# Substitutions in an antibody Fv directed at an SCP-2 family protein

The target was an SCP-2 family sterol carrier protein from an Oceanospirillaceae bacterium.

Target sequence: MAVADIMSRLAGAFNADAADDLEATFQFKIDGDDDFYISIADENCTAAVGEHDDPDITMIMDVDTLTAIVSGELDGMQAFMTGRLQAEGDVMLGTRIGQLFDLD

Starting Fv, with its heavy (HC) and light (LC) chains each numbered sequentially: VH: QVQLVQSGAEVKKPGASVKVSCKASGYTFTEHSINWVRQATGQGLEWMGWMFPKSGRSGYAQKFQGRVTMTRNTSISTAYMELSSLRSEDTAVYYCARLTDLDRSGDTSVLDVWGQGTTVTVSS VL: QSVLTQPPSVSAAPGQKVTISCSGSSSPLESTLFYWYQQLPGTAPKLLIYSNNQRPSGIPDRFSGSKSGTSATLGITGLQTGDEADYYCGTWYYDDDLQIVFGGGTKLTVL

The predicted pose of the binder on its target:
């Protein structure tokens, strides 16, 4: 699954009710494909290819790991604990991804 | 060089509160969480929680929920841990430590730099 | 009971090798990455091993780490009297909340 398809799936799965007052930028650095970021503000979600100047959290993984997480085959916290996903910055913010996006 | 310098030793009575400071230097304070770990005399290490300086967001170990507050002042690159309703069992050395990603080869974040520790003694 | 179990003490003579075990009790730990800390008397812990088997800069190669299943092992060869310290394993652990857990510690005595 290409990053562009994953970005569309994440944006479409956004759960605005779970966002509350959250203002945050989630940077994804993907080995083997494009980097992208997701910005949440005012209960809205936008996604863009590339690198954000000042993300709150940066998540680093290969494309196979990202695909497995988005498909529900791999738990994101398990990926973090095993080193398949690295997180920099506000690491606790990353635990909210499962609430913010309905990835059934 | 990265350094965490903590406030001095404290002696408290049961029921009081203590606030320990941790001043960071040698890196961008807002880019790394500060974790707090304590160690009672002759005992092991006990993780208490973390705080991310940019947002002020924190997470606490279940044992300390309701008694601990972790905060910061980003203008002076200083983190704080406050523990309330102190008991004799809270007598320990309290450490702050920086969470960082040491390399990009698929490792997780780790506590790489620790403060010197702050001894808190709770006695009647 | 701690999530991670270490022997309370080990000992060996200078020049010898020791290993220190760290045994996890639950299946989520089978895949997690382990780290090790050295705590010399009266000092803060110092990172010794991360990601199961990686050494930070400045840690000599006589310190090594490995992992099998839910168990991690710290190896120290060429023991020196200055290695006398407490050694702690640690890992990330997720049970409702993401947290860091440590083993109970192992006191190394160099005889």
């Amino acid at each position: 699954m290409a990053v562009a398809d994953i970005m569309s799936r994440l944006a479409g799965a956004f759960n605005a009710d779970a966002a509350d007052d959250l203002e945050a930028t989630f940077q994804f650095k993907i080995d083997g494909d494009d980097d992208f970021y997701i910005s949440i503000a005012d209960e809205n979600c936008t996604a863009a290819v590339g690198e954000h100047d000042d993300p709150d959290i940066t998540m680093i993984m290969d494309v196979d790991t990202l695909t497995a997480i988005v498909s529900g085959e791999l738990d994101g916290m398990q990926a973090f604990m095993t080193g398949r996903l690295q997180a920099e910055g506000d690491v606790m913010l990353g635990t909210r991804i499962g609430q913010l996006f309905d990835l059934d | 060089q990265v350094q965490l310098v903590q406030s001095g030793a404290e002696v408290k009575k049961p029921g009081a509160s203590v606030k320990v400071s941790c001043k960071a230097s040698g890196y961008t304070f807002t880019e790394h969480s500060i974790n707090w770990v304590r160690q009672a005399t002759g005992q092991g290490l006990e993780w208490m929680g973390w705080m991310f300086p940019k947002s002020g967001r924190s997470g606490y170990a279940q044992k300390f929920q309701g008694r601990v507050t972790m905060t910061r002042n980003t203008s002076i690159s200083t983190a704080y841990m406050e523990l309330s309703s102190l008991r004799s069992e809270d007598t320990a050395v309290y450490y702050c430590a920086r969470l960082t990603d040491l390399d990009r080869s698929g490792d997780t974040s780790v506590l790489d730099v620790w403060g010197q520790g702050t001894t808190v003694t709770v006695s009647s | 009971q701690s999530v991670l179990t270490q022997p309370p003490s080990v000992s060996a003579a200078p020049g010898q090798k020791v290993t220190i075990s760290c045994s996890g009790s639950s299946s989520p730990l089978e895949s997690t990455l382990f780290y090790w800390y050295q705590q010399l008397p009266g000092t803060a812990p110092k990172l010794l091993i991360y990601s199961n088997n990686q050494r930070p800069s400045g840690i000599p190669d006589r310190f090594s780490g490995s992992k099998s299943g839910t168990s991690a092992t710290l190896g120290i060869t060429g023991l020196q009297t200055g290695d006398e310290a407490d050694y702690y394993c640690g890992t990330w652990y997720y049970d409702d909340d993401l947290q860091i857990v440590f083993g109970g510690g192992t006191k190394l005595t160099v005889l």

All structures, and all gains, losses and neutral effects reported here, were computed rather than measured.

## CDR-H2 and CDR-L3

Round 1 combined HC W50V, HC G59P and LC Y94R, and predicted engagement of the target waned sharply. In the starting design, which remained the reference, HC W50 rested against target M92, LC Y94 lay against target M77 and M81, and HC G59 made no stable contact. The variant could not be placed reliably on the target. Lost hydrophobic packing or backbone strain from proline may have contributed, but no substitution could be singled out.

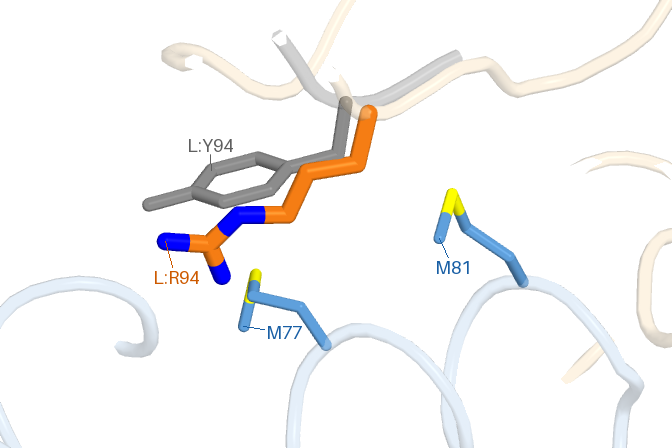
LC Y94R overlaid on the starting pose beside target M77 and M81, with the old side chain gray, the new one orange and target residues blue. Throughout, dashed lines are the polar contacts of just the one model drawn; some don't hold up in repeat predictions, and the text doesn't count them.

## The heavy-chain loops and the target's acidic surface

For HC D101L in round 2, binding was expected to rise substantially. The CDR-H3 aspartate had hydrogen-bonded to target Q86 but sat close to the like charge of target E88. Leucine packed against both strand residues, and LC W92 gained contact with target M81. Relief of repulsion, together with the new packing, probably outweighed the lost hydrogen bond. This variant became the reference.

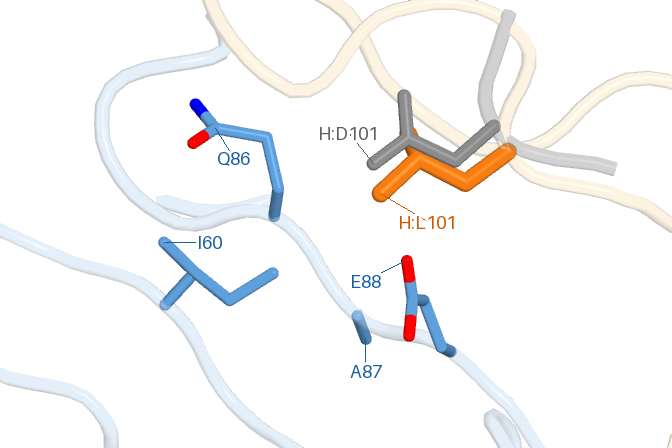
HC D101L with target I60, Q86, A87 and E88.

Round 3 introduced HC K54Y into that reference and gave a weaker predicted binder, which was set aside. The CDR-H2 lysine had formed a salt bridge with target D54 and a hydrogen bond to the backbone of target P55, whereas tyrosine merely leaned on the aspartate. Although several contacts shifted elsewhere, the result suggested that this acidic loop preferred a positive partner.

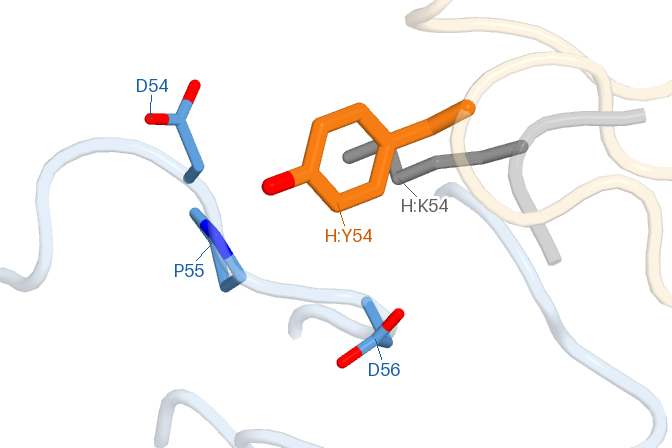
HC K54Y with target D54, P55 and D56.

With HC F52D in round 4, modelled engagement declined, and the reference stood. Phenylalanine had covered target G89 and D90. Aspartate kept only the contact with target D90, bringing two negative charges together in a pairing that was probably unfavorable.

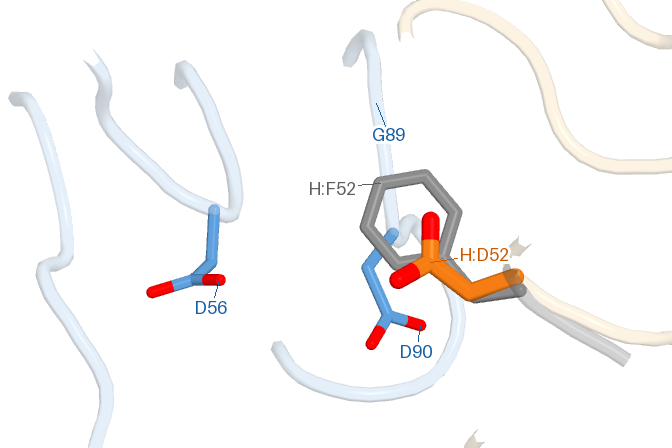
HC F52D with target D56, G89 and D90.

For HC S55R in round 5, the model expected binding to rise. Serine had only grazed target D90, while the longer arginine lay against target D56 and formed a salt bridge with it. Better charge complementarity was the likely cause, and the substitution was carried forward.

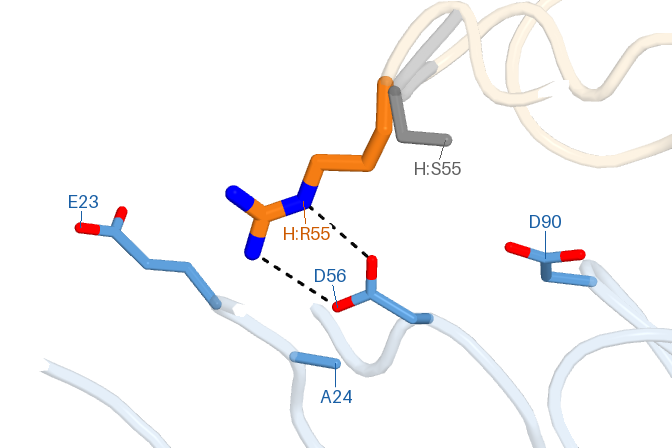
HC S55R with target E23, A24, D56 and D90.

The round 6 variant, carrying HC R55T, L101I and R104Y, was a much weaker predicted binder than the reference and was dropped. Threonine gave up the salt bridge to target D56. Isoleucine preserved the packing against target Q86 and E88 and added A87. At HC 104, tyrosine still touched target I60 and removed a positive charge near target K29, but replaced the salt bridge to target E88 with a hydrogen bond. The lost ion pairs plausibly explained the decline, although the individual effects were not separated.

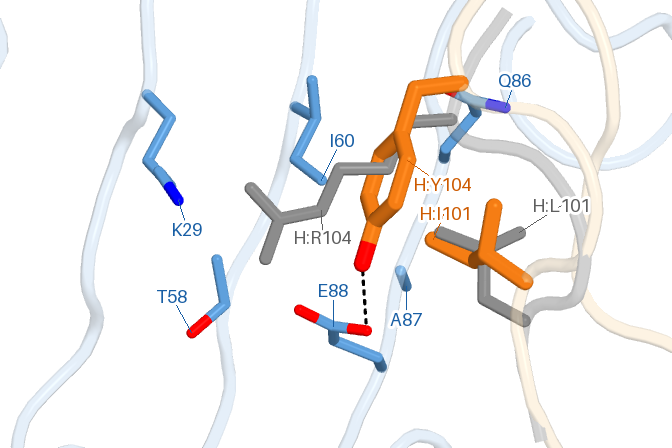
HC R104Y and L101I with target K29, T58, I60, Q86, A87 and E88.

## CDR-H3 and the light-chain loops around target M81

Round 7 brought together HC D107G, LC S31D and LC T32N, and computed engagement intensified. Where HC D107 had only brushed the target, glycine made a backbone hydrogen bond to target Q86, as HC D103 and G106 now also did. LC D31 settled against target T82, which serine had scarcely reached, while LC N32 largely lost threonine's contact with target M81. Glycine's flexibility may have helped CDR-H3 fit the strand, but the gain could be assigned only to the set. All three entered the reference.

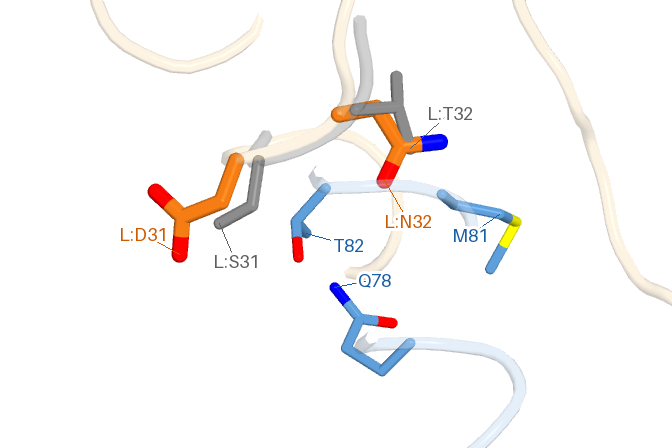
LC T32N and S31D with target Q78, M81 and T82.

For HC G107S, LC W92V and LC Y93F in round 8, binding was expected to fall, and none was retained. Serine kept the backbone bond to target Q86 and added a side-chain bond, and LC 93 stayed marginal to the interface. Valine, however, hardly reached target F80 and M81, which tryptophan had covered, and HC T108 lost contact with target M81. Reduced packing on this helix seemed the likeliest cause.

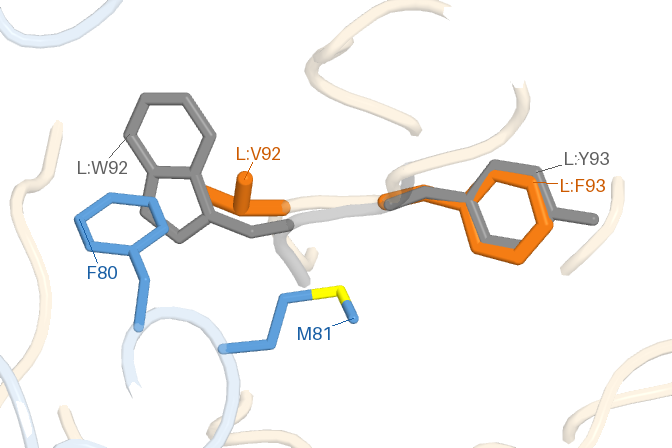
LC W92V and Y93F with target F80 and M81.

Round 9 made LC Y94R alone, and the variant was predicted to bind neither more nor less strongly. Like tyrosine, arginine lay along target M77 and M81, and it added a salt bridge to target D75, whose benefit may have been offset by desolvation. The reference kept tyrosine. Although the background differed, this result pointed toward the heavy-chain substitutions as the source of the loss in round 1.

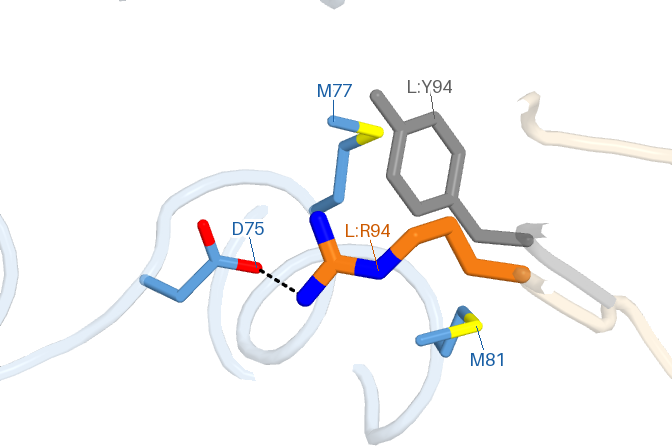
LC Y94R with target D75, M77 and M81.

## CDR-H2 around target D56 and D90

In round 10, with HC W50L, R55Q and S58I, predicted engagement persisted essentially unchanged, and the reference was kept. Leucine maintained tryptophan's contact with target M92, while HC 58 went from a glancing contact with that residue to no stable one. Glutamine lost the salt bridge to target D56, as did the neighboring HC R57, which gained packing against target D90. Given round 5, the contacts did not readily explain this neutrality, though compensation among the substitutions was possible.

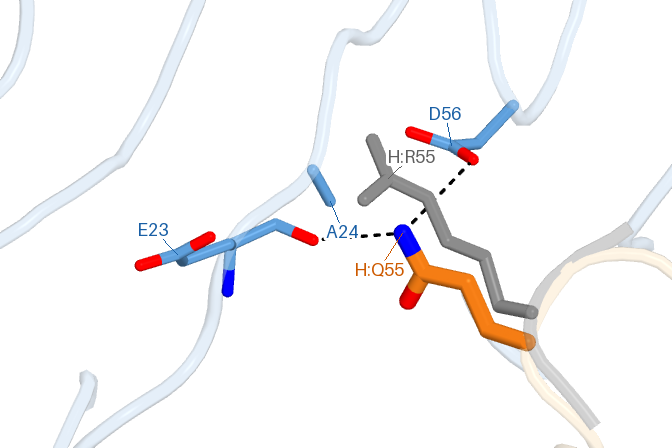
HC R55Q with target E23, A24 and D56.

For HC F52N in round 11, the model expected binding to hold. The ring had lain against target D56, G89 and D90; asparagine still touched D90 and hydrogen-bonded to the backbone of G89. Since asparagine resembles aspartate in size, the penalty in round 4 probably owed more to charge than to removal of the ring. Phenylalanine stayed in the reference.

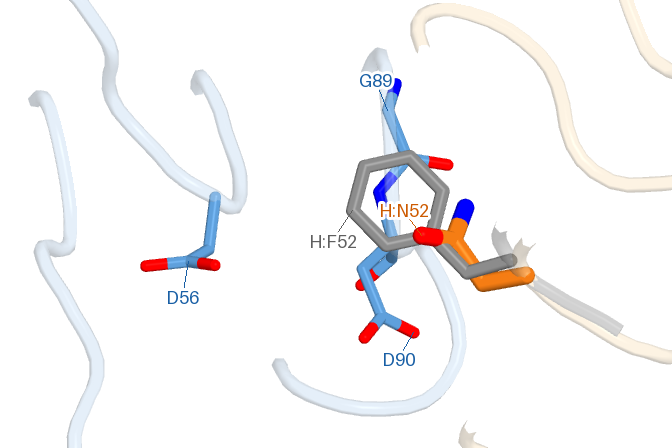
HC F52N with target D56, G89 and D90.

## CDR-L3 and CDR-H3

Built from the reference in round 12, the LC L98G variant was the weaker predicted binder and was not adopted. Leucine had nestled against target F80 and T95, whereas glycine only skimmed target M77, M92 and T95. Removing the side chain presumably left this helical surface poorly covered, and may also have loosened the loop.

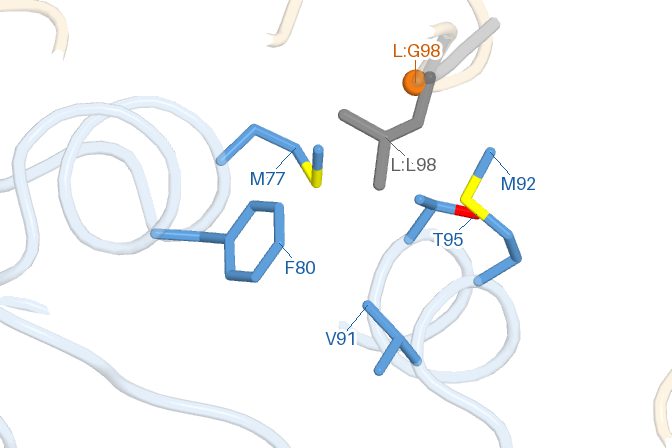
LC L98G with target M77, F80, V91, M92 and T95.

After LC I100L in round 13, modelled engagement remained about the same. Neither side chain made lasting contact with the target, consistent with a conservative exchange outside the interface. The reference retained isoleucine.

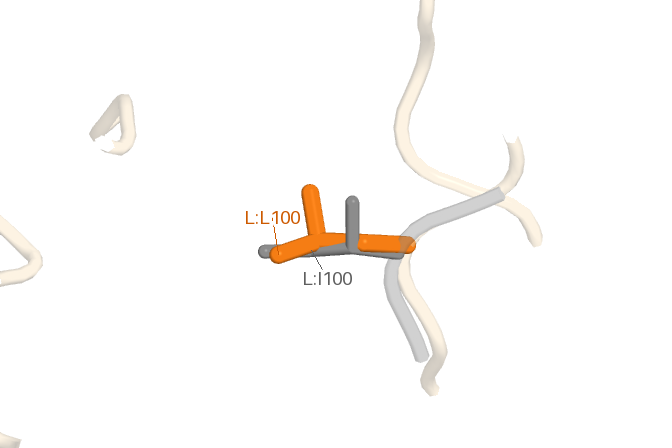
LC I100L, with no target residue near enough to be drawn.

For HC G106H in round 14, binding was expected to hold, and the reference was unchanged. Histidine made no stable target contact, and the backbone hydrogen bonds from HC 103, 106 and 107 to target Q86 disappeared, while LC L98 gained contact with target M81. Those bonds were apparently dispensable or compensated, which cautioned against crediting them with the gain in round 7.

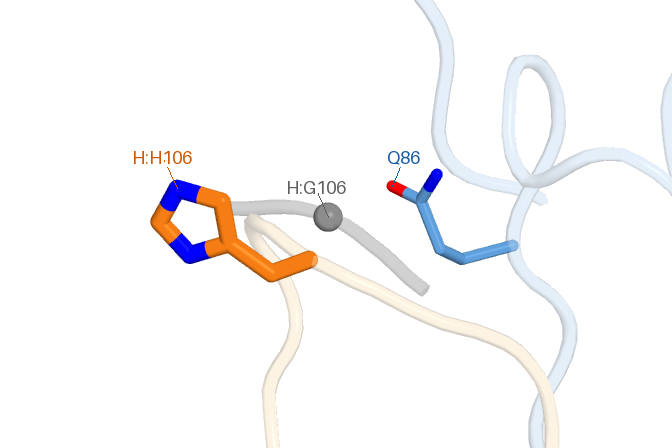
HC G106H with target Q86.

Round 15 placed LC W92V alone in the reference and yielded a weaker predicted binder, which was discarded. As in round 8, valine fell short of tryptophan's packing against target F80 and M81, and HC T108 lost its contact with that methionine. This substitution was thus sufficient for a decline, supporting the inference that the site needed a large side chain.

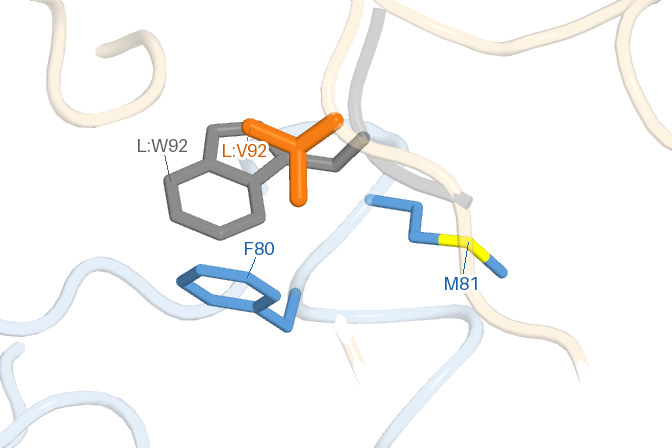
LC W92V with target F80 and M81.

## The interface as a whole

The best design in the series was the round 7 variant, carrying HC S55R, D101L and D107G with LC S31D and T32N. It ranked far above the start in predicted binding, and its interface was modelled with confidence.

Final sequence: VH: QVQLVQSGAEVKKPGASVKVSCKASGYTFTEHSINWVRQATGQGLEWMGWMFPKRGRSGYAQKFQGRVTMTRNTSISTAYMELSSLRSEDTAVYYCARLTLLDRSGGTSVLDVWGQGTTVTVSS VL: QSVLTQPPSVSAAPGQKVTISCSGSSSPLEDNLFYWYQQLPGTAPKLLIYSNNQRPSGIPDRFSGSKSGTSATLGITGLQTGDEADYYCGTWYYDDDLQIVFGGGTKLTVL

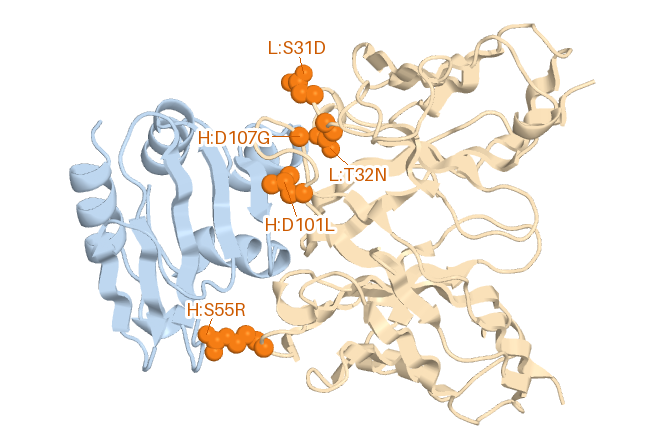
The final complex, with the target pale blue, the binder pale orange and side chains that differ from the start shown as orange spheres.

Opposite the target's acidic loops, the predictions favored positive side chains: lysine at HC 54 and arginine over serine at HC 55, although glutamine was tolerated there in one combination. HC 52 accepted phenylalanine or asparagine. Along the target strand bearing Q86 and E88, they favored nonpolar leucine at HC 101. HC R57 and R104 also formed salt bridges, but neither was tested alone.

On the target's hydrophobic helices, the predictions favored bulky nonpolar residues, namely tryptophan at LC 92 and leucine at LC 98, while LC 94 accepted tyrosine or arginine. The changes to avoid were aspartate at HC 52 or 101 beside target carboxylates, tyrosine in place of HC K54, and smaller side chains against target F80. Valine at HC 50 together with proline at HC 59 also remained suspect.